# Reading a nanobody interface, edit by edit

The target is a DUF7513 domain-containing protein from Halobacteria, or possibly one domain of it.

Target sequence: MSLLEQLTAGLRFRTTKPTYDAGDELTAFVTGANGSTLLVRVGDSVIELPDEDPSLVDGTVRFEVESFDKSTHRGRGKLLEVVEEPE

Starting nanobody, numbered sequentially along the chain: QWQLVESGGGLVQAGGSLRLSCTASGFTFSKYSMGWYRQTAGNEREWVAFIYKNGLTLYADSVKGRFTISRDNAKNTVYLQMNSLKPEDTAVYYCATTYFEGSDLVRYWGQGTPVTVSS

Co-folded model of the target and the binder:
């Protein structure tokens, strides 16, 4: 391994920061709802899941991120699976 | 009125450990999710860890495997156990309670507790 390859390998690790991109799949707790839109808190961000059943609040879901705005820390997603129903 | 009071910060050598506490009053603690954030001078507050009201936890990638958030609802207290501390963990640590107003995420902040990790 060349010196340059060693140096660039370290730089790649340093640039990896948590972000959310379209296509990311996440599992998280449904923390709230506004009408038929579920609100999922993921770290310091909110993902909205529109056109869903608000009775899923306090359940656990898997979803795919469709879009995410890094300046507002808000995104939209699509529900993929109910992992655990609310109690 | 709502209060959040952090404690447990201080000076520690790299590789060391600290346990932060945050004691809440003025609201029904068990009905709210809690989080820890940290801030260095000139920067925005960075999310560190989050515990849902049902006890599930989330961590920022920079602290996974080193930090553990927990809660004791009987004591109205959330904790952050910080192990294997690094100089880059130096910050003022804030606890927050979070909730939704409509679709807006609202954060109510504590006063902060400073942590310094020396090399």
């Amino acid at each position: 391994m060349s010196l340059l390859e060693q140096l660039t390998a370290g730089l790649r690790f340093r640039t990896t920061k948590p972000t959310y991109d379209a296509g990311d799949e996440l599992t998280a707790f449904v923390t709230g709802a506004n009408g038929s839109t579920l609100l999922v808190r993921v770290g310091d961000s909110v993902i909205e899941l529109p056109d869903e059943d608000p009775s899923l609040v306090d359940g656990t879901v898997r979803f795919e991120v469709e879009s995410f705005d890094k300046s507002t820390h808000r995104g939209r997603g699509k529900l993929l699976e109910v992992v655990e129903e609310p109690e | 009125q709502w209060q959040l009071v952090e404690s447990g910060g201080g000076l520690v050598q790299a590789g060391g450990s600290l346990r932060l506490s945050c004691t809440a009053s003025g609201f029904t603690f068990s009905k709210y999710s809690m989080g820890w954030y940290r801030q260095t001078a000139g920067n925005e507050r960075e999310w560190v860890a989050f515990i849902y009201k049902n006890g599930l936890t989330l961590y920022a990638d920079s602290v996974k495997g080193r930090f553990t958030i927990s809660r004791d609802n009987a004591k109205n207290t959330v904790y952050l156990q910080m192990n294997s501390l690094k100089p880059e963990d130096t910050a003022v640590y804030y606890c927050a309670t979070t909730y939704f107003e409509g679709s807006d995420l609202v954060r109510y902040w504590g006063q902060g507790t400073p942590v310094t990790v020396s090399s």

Every structure and effect on binding described here is a prediction model's best guess, and none has been measured.

## 1. D104E

The edit D104E, in the binder's CDR3 loop, makes predicted affinity fall sharply. Asp104 has no lasting contact with the target, and glutamate keeps its charge while adding only a methylene group. Yet the model cannot place the variant on the target with confidence, a result the contacts do not explain. The starting design remains the parent sequence, against which the next edit is judged.

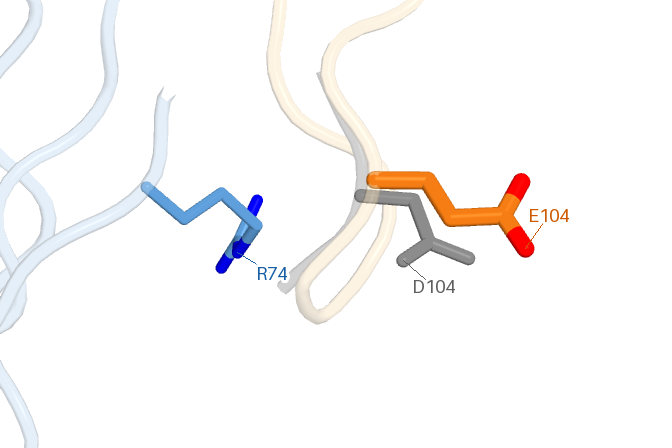
D104E overlaid on the parent's pose near target Arg74, with the old side chain gray, the new one orange and the target's residues blue. Only one of the repeated predictions is pictured each time, with dashes for its possible hydrogen bonds; some don't hold up in repeat predictions, and the text doesn't count them.

## 2. L58D

With L58D in CDR2, the nanobody is far more likely to bind, by the model. Binder Leu58 rests against target Val42, whereas the new aspartate hydrogen-bonds to the backbone of target Gly43. A carboxylate is a good partner for an exposed backbone NH, so this site seems to reward a directed polar bond over a hydrophobic contact. The variant becomes the parent sequence.

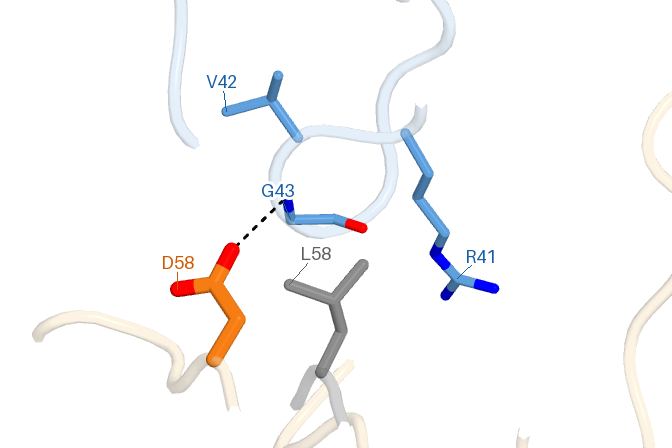
L58D beside target Arg41, Val42 and Gly43.

## 3. D58K

Changing the same binder position again, with D58K, lowers predicted affinity greatly. The aspartate that bonds to the backbone of target Gly43 is gone, and no reliable binding arrangement emerges. Lysine is long and positive, and its ammonium group cannot accept a hydrogen bond, which probably makes it a poor substitute here. The parent sequence keeps Asp58.

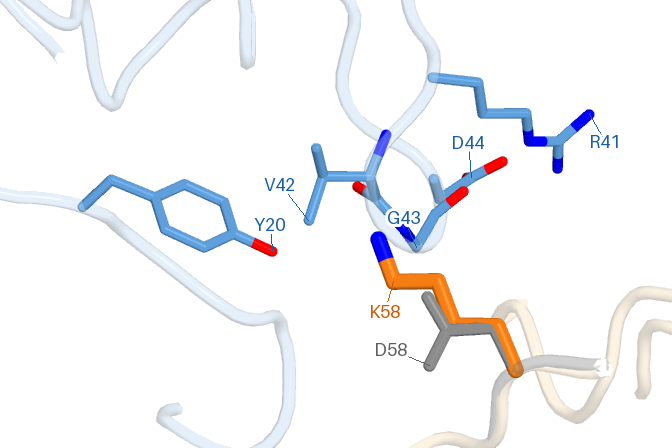
D58K overlaid on the parent's pose, with target Tyr20 and Arg41 through Asp44.

## 4. S103I

The CDR3 edit S103I leaves the nanobody much less likely to bind, according to the model. Ser103 lies against target Leu39, and its backbone hydrogen-bonds to target Arg74. Isoleucine might seem a natural neighbour for a leucine, but the variant's position on the target is uncertain. Its bulky, branched side chain may disturb the loop's fit. Serine stays.

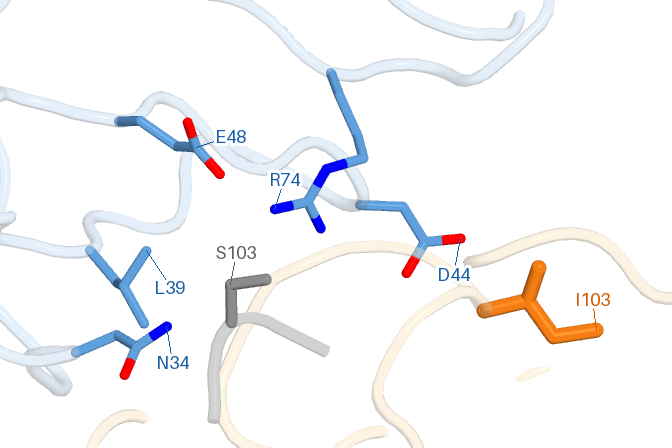
S103I overlaid on the parent's pose, with target Asn34, Leu39, Asp44, Glu48 and Arg74.

## 5. Y52F

Predicted affinity falls steeply with Y52F in CDR2. Tyr52 sits against target Phe29 and Thr31 and hydrogen-bonds to the backbone of target Arg41. Phenylalanine retains the ring but lacks the hydroxyl, and the model finds no convincing complex. In this parent sequence, the polar bond may help settle the binder's position. The edit is dropped.

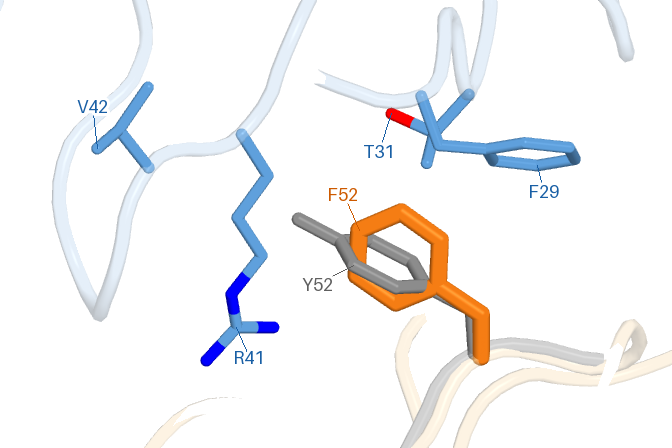
Y52F overlaid on the parent's pose, with target Phe29, Thr31, Arg41 and Val42.

## 6. K53R

At the neighbouring CDR2 position, K53R raises predicted affinity. Lys53 touches target Phe29 and forms a salt bridge with the target's Asp58, which is distinct from the binder's Asp58. Arginine preserves both interactions and adds a hydrogen bond to the backbone of target Thr31. Its broad guanidinium group can donate bonds in several directions, a plausible source of the gain. K53R joins L58D in the parent sequence.

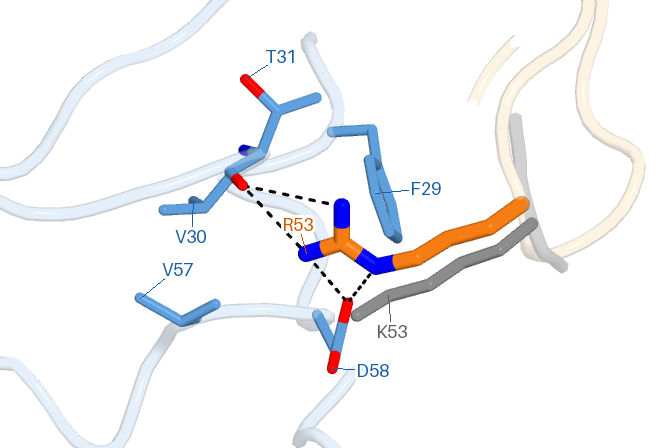
K53R among target Phe29, Val30, Thr31, Val57 and Asp58.

## 7. S103R

Back in CDR3, S103R causes a large fall in predicted affinity. In the current parent sequence, Ser103 engages the target through its backbone hydrogen bond to Arg74. The arginine variant cannot be placed reliably, so any explanation is tentative. A long, positive side chain could crowd the site or be repelled by target Arg74. The edit is not kept.

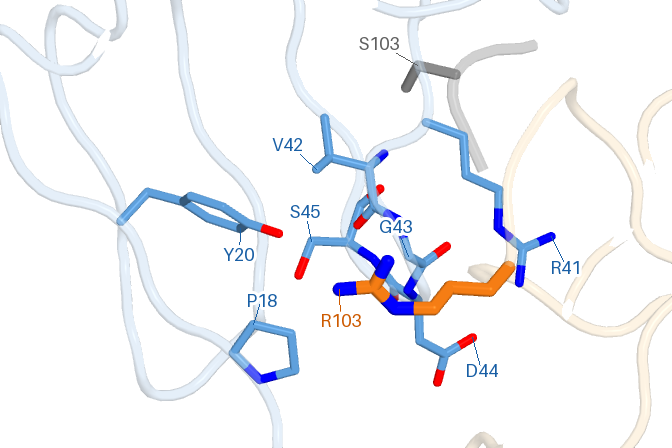
S103R overlaid on the parent's pose, with target Pro18, Tyr20 and Arg41 through Ser45.

## 8. S103I with Arg53 present

When S103I is made in the parent sequence carrying Arg53, the model again finds binding far less likely. Serine's backbone bond to target Arg74 gives way to a complex too uncertain to interpret. The improvement in CDR2 does not rescue this CDR3 edit, which supports the idea that isoleucine fits poorly here. Ser103 is retained.

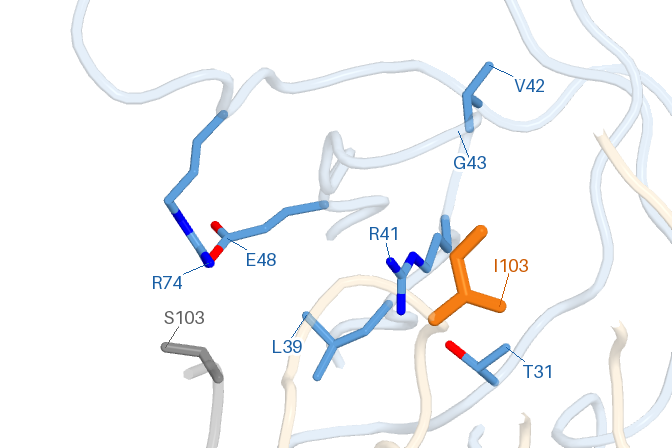
S103I overlaid on the parent's pose, with target residues including Thr31, Leu39, Glu48 and Arg74.

## 9. T98E

T98E, near the beginning of CDR3, makes the nanobody more likely to bind, by the model. Thr98 hydrogen-bonds to target Arg41, while glutamate lies along that arginine and forms a salt bridge with it. The added negative charge may be especially useful because binder Arg107 holds a positive charge close to the same target residue.

Other contacts shift too. Binder Trp47 now touches target Pro18, while binder Tyr37 and Leu105 lose their packing against target Asp44 and Arg41, respectively. T98E is carried forward with L58D and K53R.

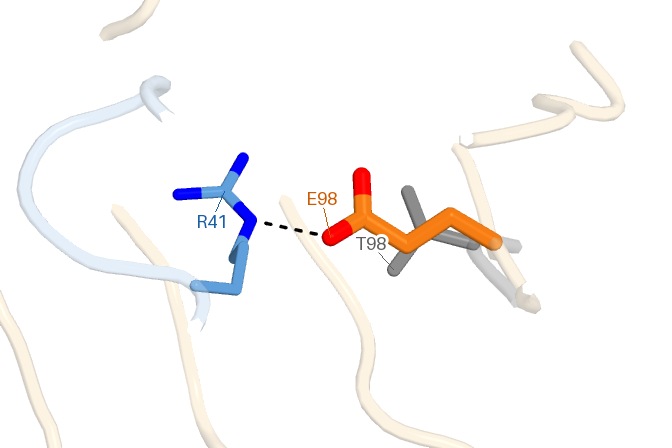
T98E next to target Arg41.

## 10. Y99W

Predicted affinity is essentially unchanged by Y99W in CDR3. Neither tyrosine nor the larger tryptophan makes a persistent contact with the target, so the extra ring area apparently has nothing to engage. A residue can sit in a binding loop, between interface residues, without joining the interface itself. The parent sequence keeps Tyr99.

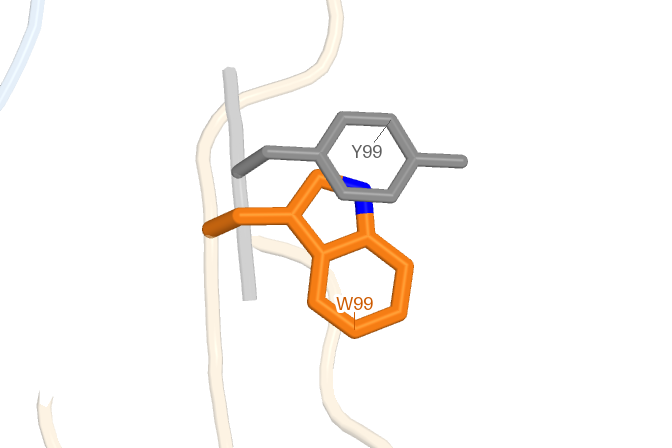
Y99W, with no target residue near enough to be drawn.

## 11. Y52F with Arg53 and Glu98 present

This time Y52F leaves the nanobody about as likely to bind as its parent, by the model. The hydrogen bond to the backbone of target Arg41 disappears, but the ring still meets target Phe29 and Thr31 and also rests against Arg41. Binder Arg53 gains packing against target Thr31, and binder Leu105 loses touch with target Val46.

The same edit is very costly in variant 5. K53R and T98E have both been added since then, and may anchor the complex well enough to make the hydroxyl dispensable, though neither can be credited alone. Tyr52 stays.

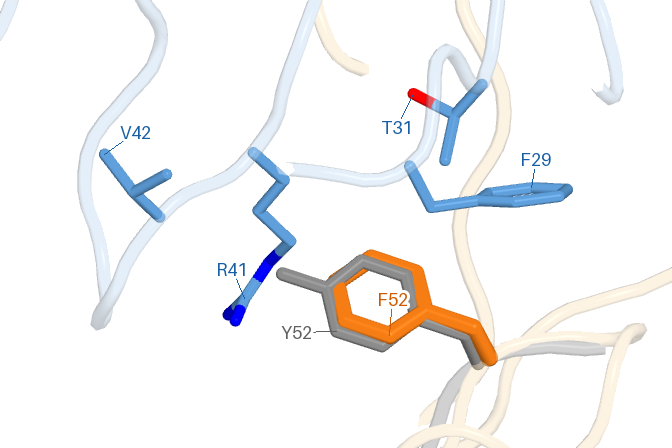
Y52F among target Phe29, Thr31, Arg41 and Val42.

## 12. L105W

With the CDR3 edit L105W, predicted affinity falls. Leu105 contacts target Val46, and tryptophan reaches both Val46 and Arg41. Binder Glu46 also picks up a contact with target Thr16, but binder Glu98 no longer lies snugly against target Arg41. The large indole may intrude on that pairing, costing more than the new contacts return. Leucine is retained.

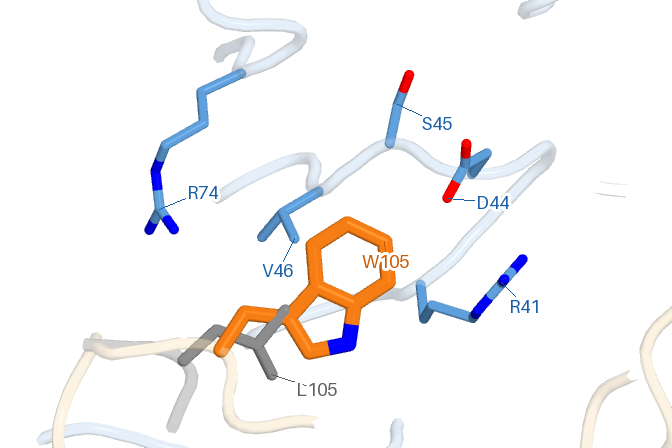
L105W with target Arg41, Asp44, Ser45, Val46 and Arg74.

## 13. F50L

F50L in CDR2 makes little difference to predicted affinity. Leucine rests against target Arg41 as phenylalanine does, suggesting that this contact needs nonpolar surface more than an aromatic ring. Around the same arginine, binder Leu105 gains packing and binder Glu98 loses it, changes that may offset each other. The parent sequence keeps Phe50.

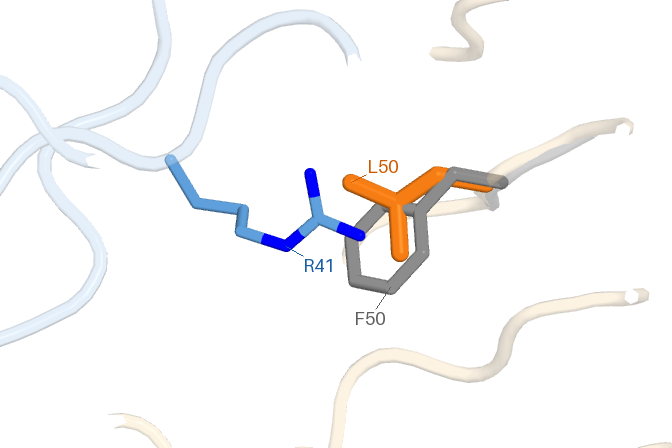
F50L beside target Arg41.

## 14. Y99F

The model rates the CDR3 variant Y99F about as likely to bind as the parent sequence. Position 99 again has no lasting contact with the target, and new packing between binder Arg53 and target Thr31 brings no evident benefit. Tyrosine, tryptophan and phenylalanine thus appear interchangeable here, although that says nothing about non-aromatic residues. The edit is not carried forward.

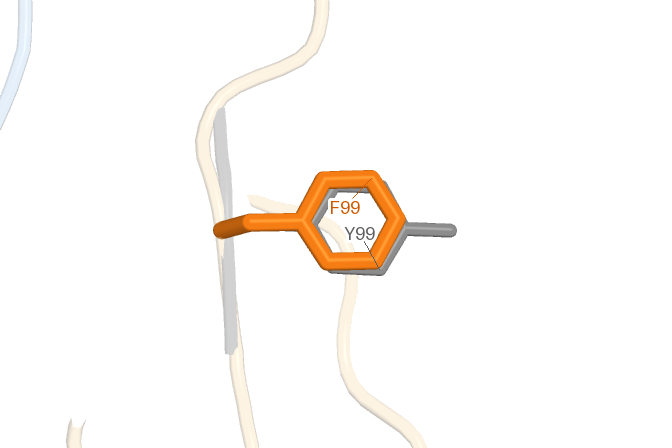
Y99F, with no target residue close enough to appear.

## 15. N54L

N54L in CDR2 sends predicted affinity down sharply. Asn54 lies against target Phe29, whereas leucine contacts the target's Asp58, a poor match for a hydrocarbon side chain. Binder Arg53 loses both its contact with target Phe29 and its hydrogen bond to the backbone of target Thr31.

Binder Leu56 now touches target Phe29, and binder Ser103 hydrogen-bonds to target Asn34, but these gains apparently cannot make up for the disturbance around Arg53. Asn54 stays.

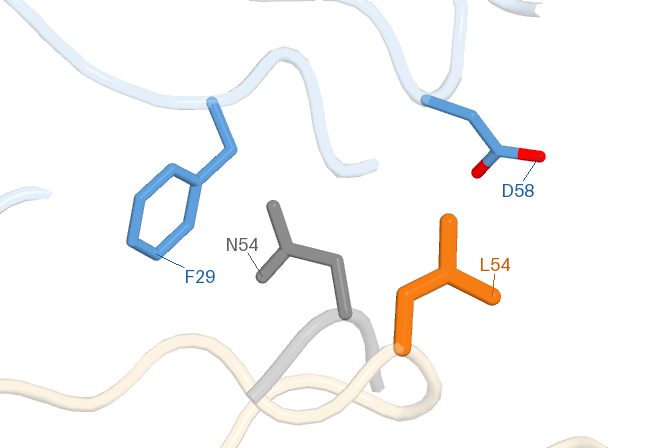
N54L with target Phe29 and Asp58.

## 16. S103N

Predicted affinity holds steady with S103N in CDR3. Asparagine keeps the backbone bond to target Arg74 and trades serine's contact with target Leu39 for packing and a hydrogen bond with target Asn34. Binder Arg53 also gains packing against target Thr31. Set beside the isoleucine and arginine variants, this suggests that the position suits compact, uncharged polar residues. The parent sequence is unchanged.

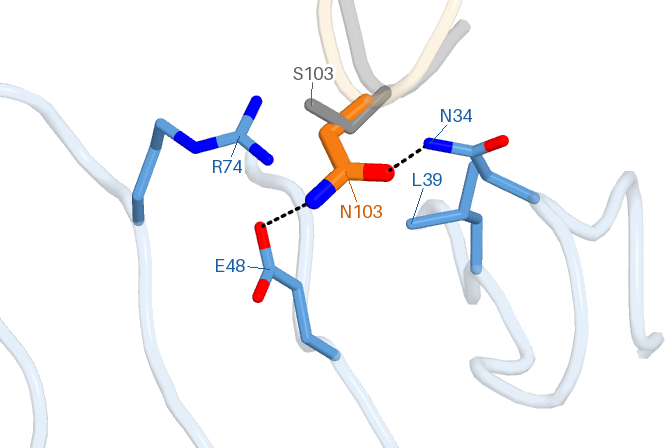
S103N among target Asn34, Leu39, Glu48 and Arg74.

## What this target wants from a binder

The best design overall carries K53R, L58D and T98E. By the model, it is far more likely to bind than the starting nanobody, and its interface is predicted with confidence.

Final sequence: QWQLVESGGGLVQAGGSLRLSCTASGFTFSKYSMGWYRQTAGNEREWVAFIYRNGLTDYADSVKGRFTISRDNAKNTVYLQMNSLKPEDTAVYYCATEYFEGSDLVRYWGQGTPVTVSS

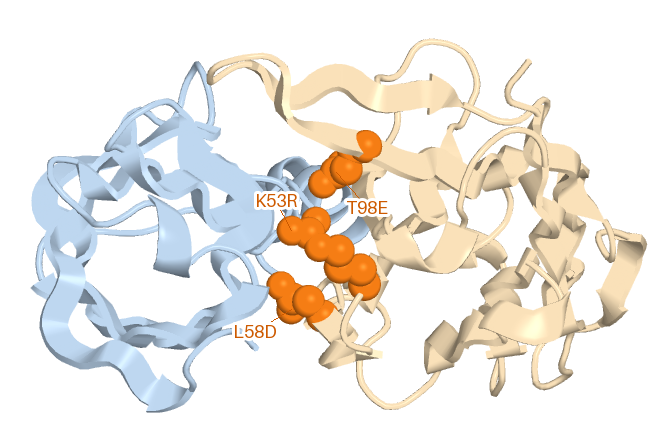
The whole final complex, with the target pale blue, the binder pale orange and the side chains changed by K53R, L58D and T98E as orange spheres.

The predictions favor a binder that surrounds target Arg41. Binder Glu98 supplies the opposite charge, framework Tyr37 a hydrogen bond, and position 50 a nonpolar surface, either phenylalanine or leucine. At the adjoining target loop, they favor aspartate at binder position 58 to bond with the backbone of Gly43. Binder Trp47 covers target Pro18, Gly43 and Asp44, and binder Arg107 forms a salt bridge with that aspartate.

Around target Phe29 and Thr31, the preferred CDR2 has an aromatic ring at 52, arginine at 53 and asparagine at 54. Tyrosine is the safer ring, since losing its hydroxyl is tolerated in only one of the backgrounds tried. In CDR3, the predictions favor serine or asparagine at 103 and leucine at 105. Binder Phe100 lies against target Thr31, Leu39 and Val46, though no variant tests its importance.

The changes to avoid, by the model, are lysine or leucine at binder position 58, isoleucine or arginine at 103, leucine at 54 and tryptophan at 105. Glutamate at 104 also fares badly in the starting design, a reminder that even a residue without steady target contacts may be sensitive to change.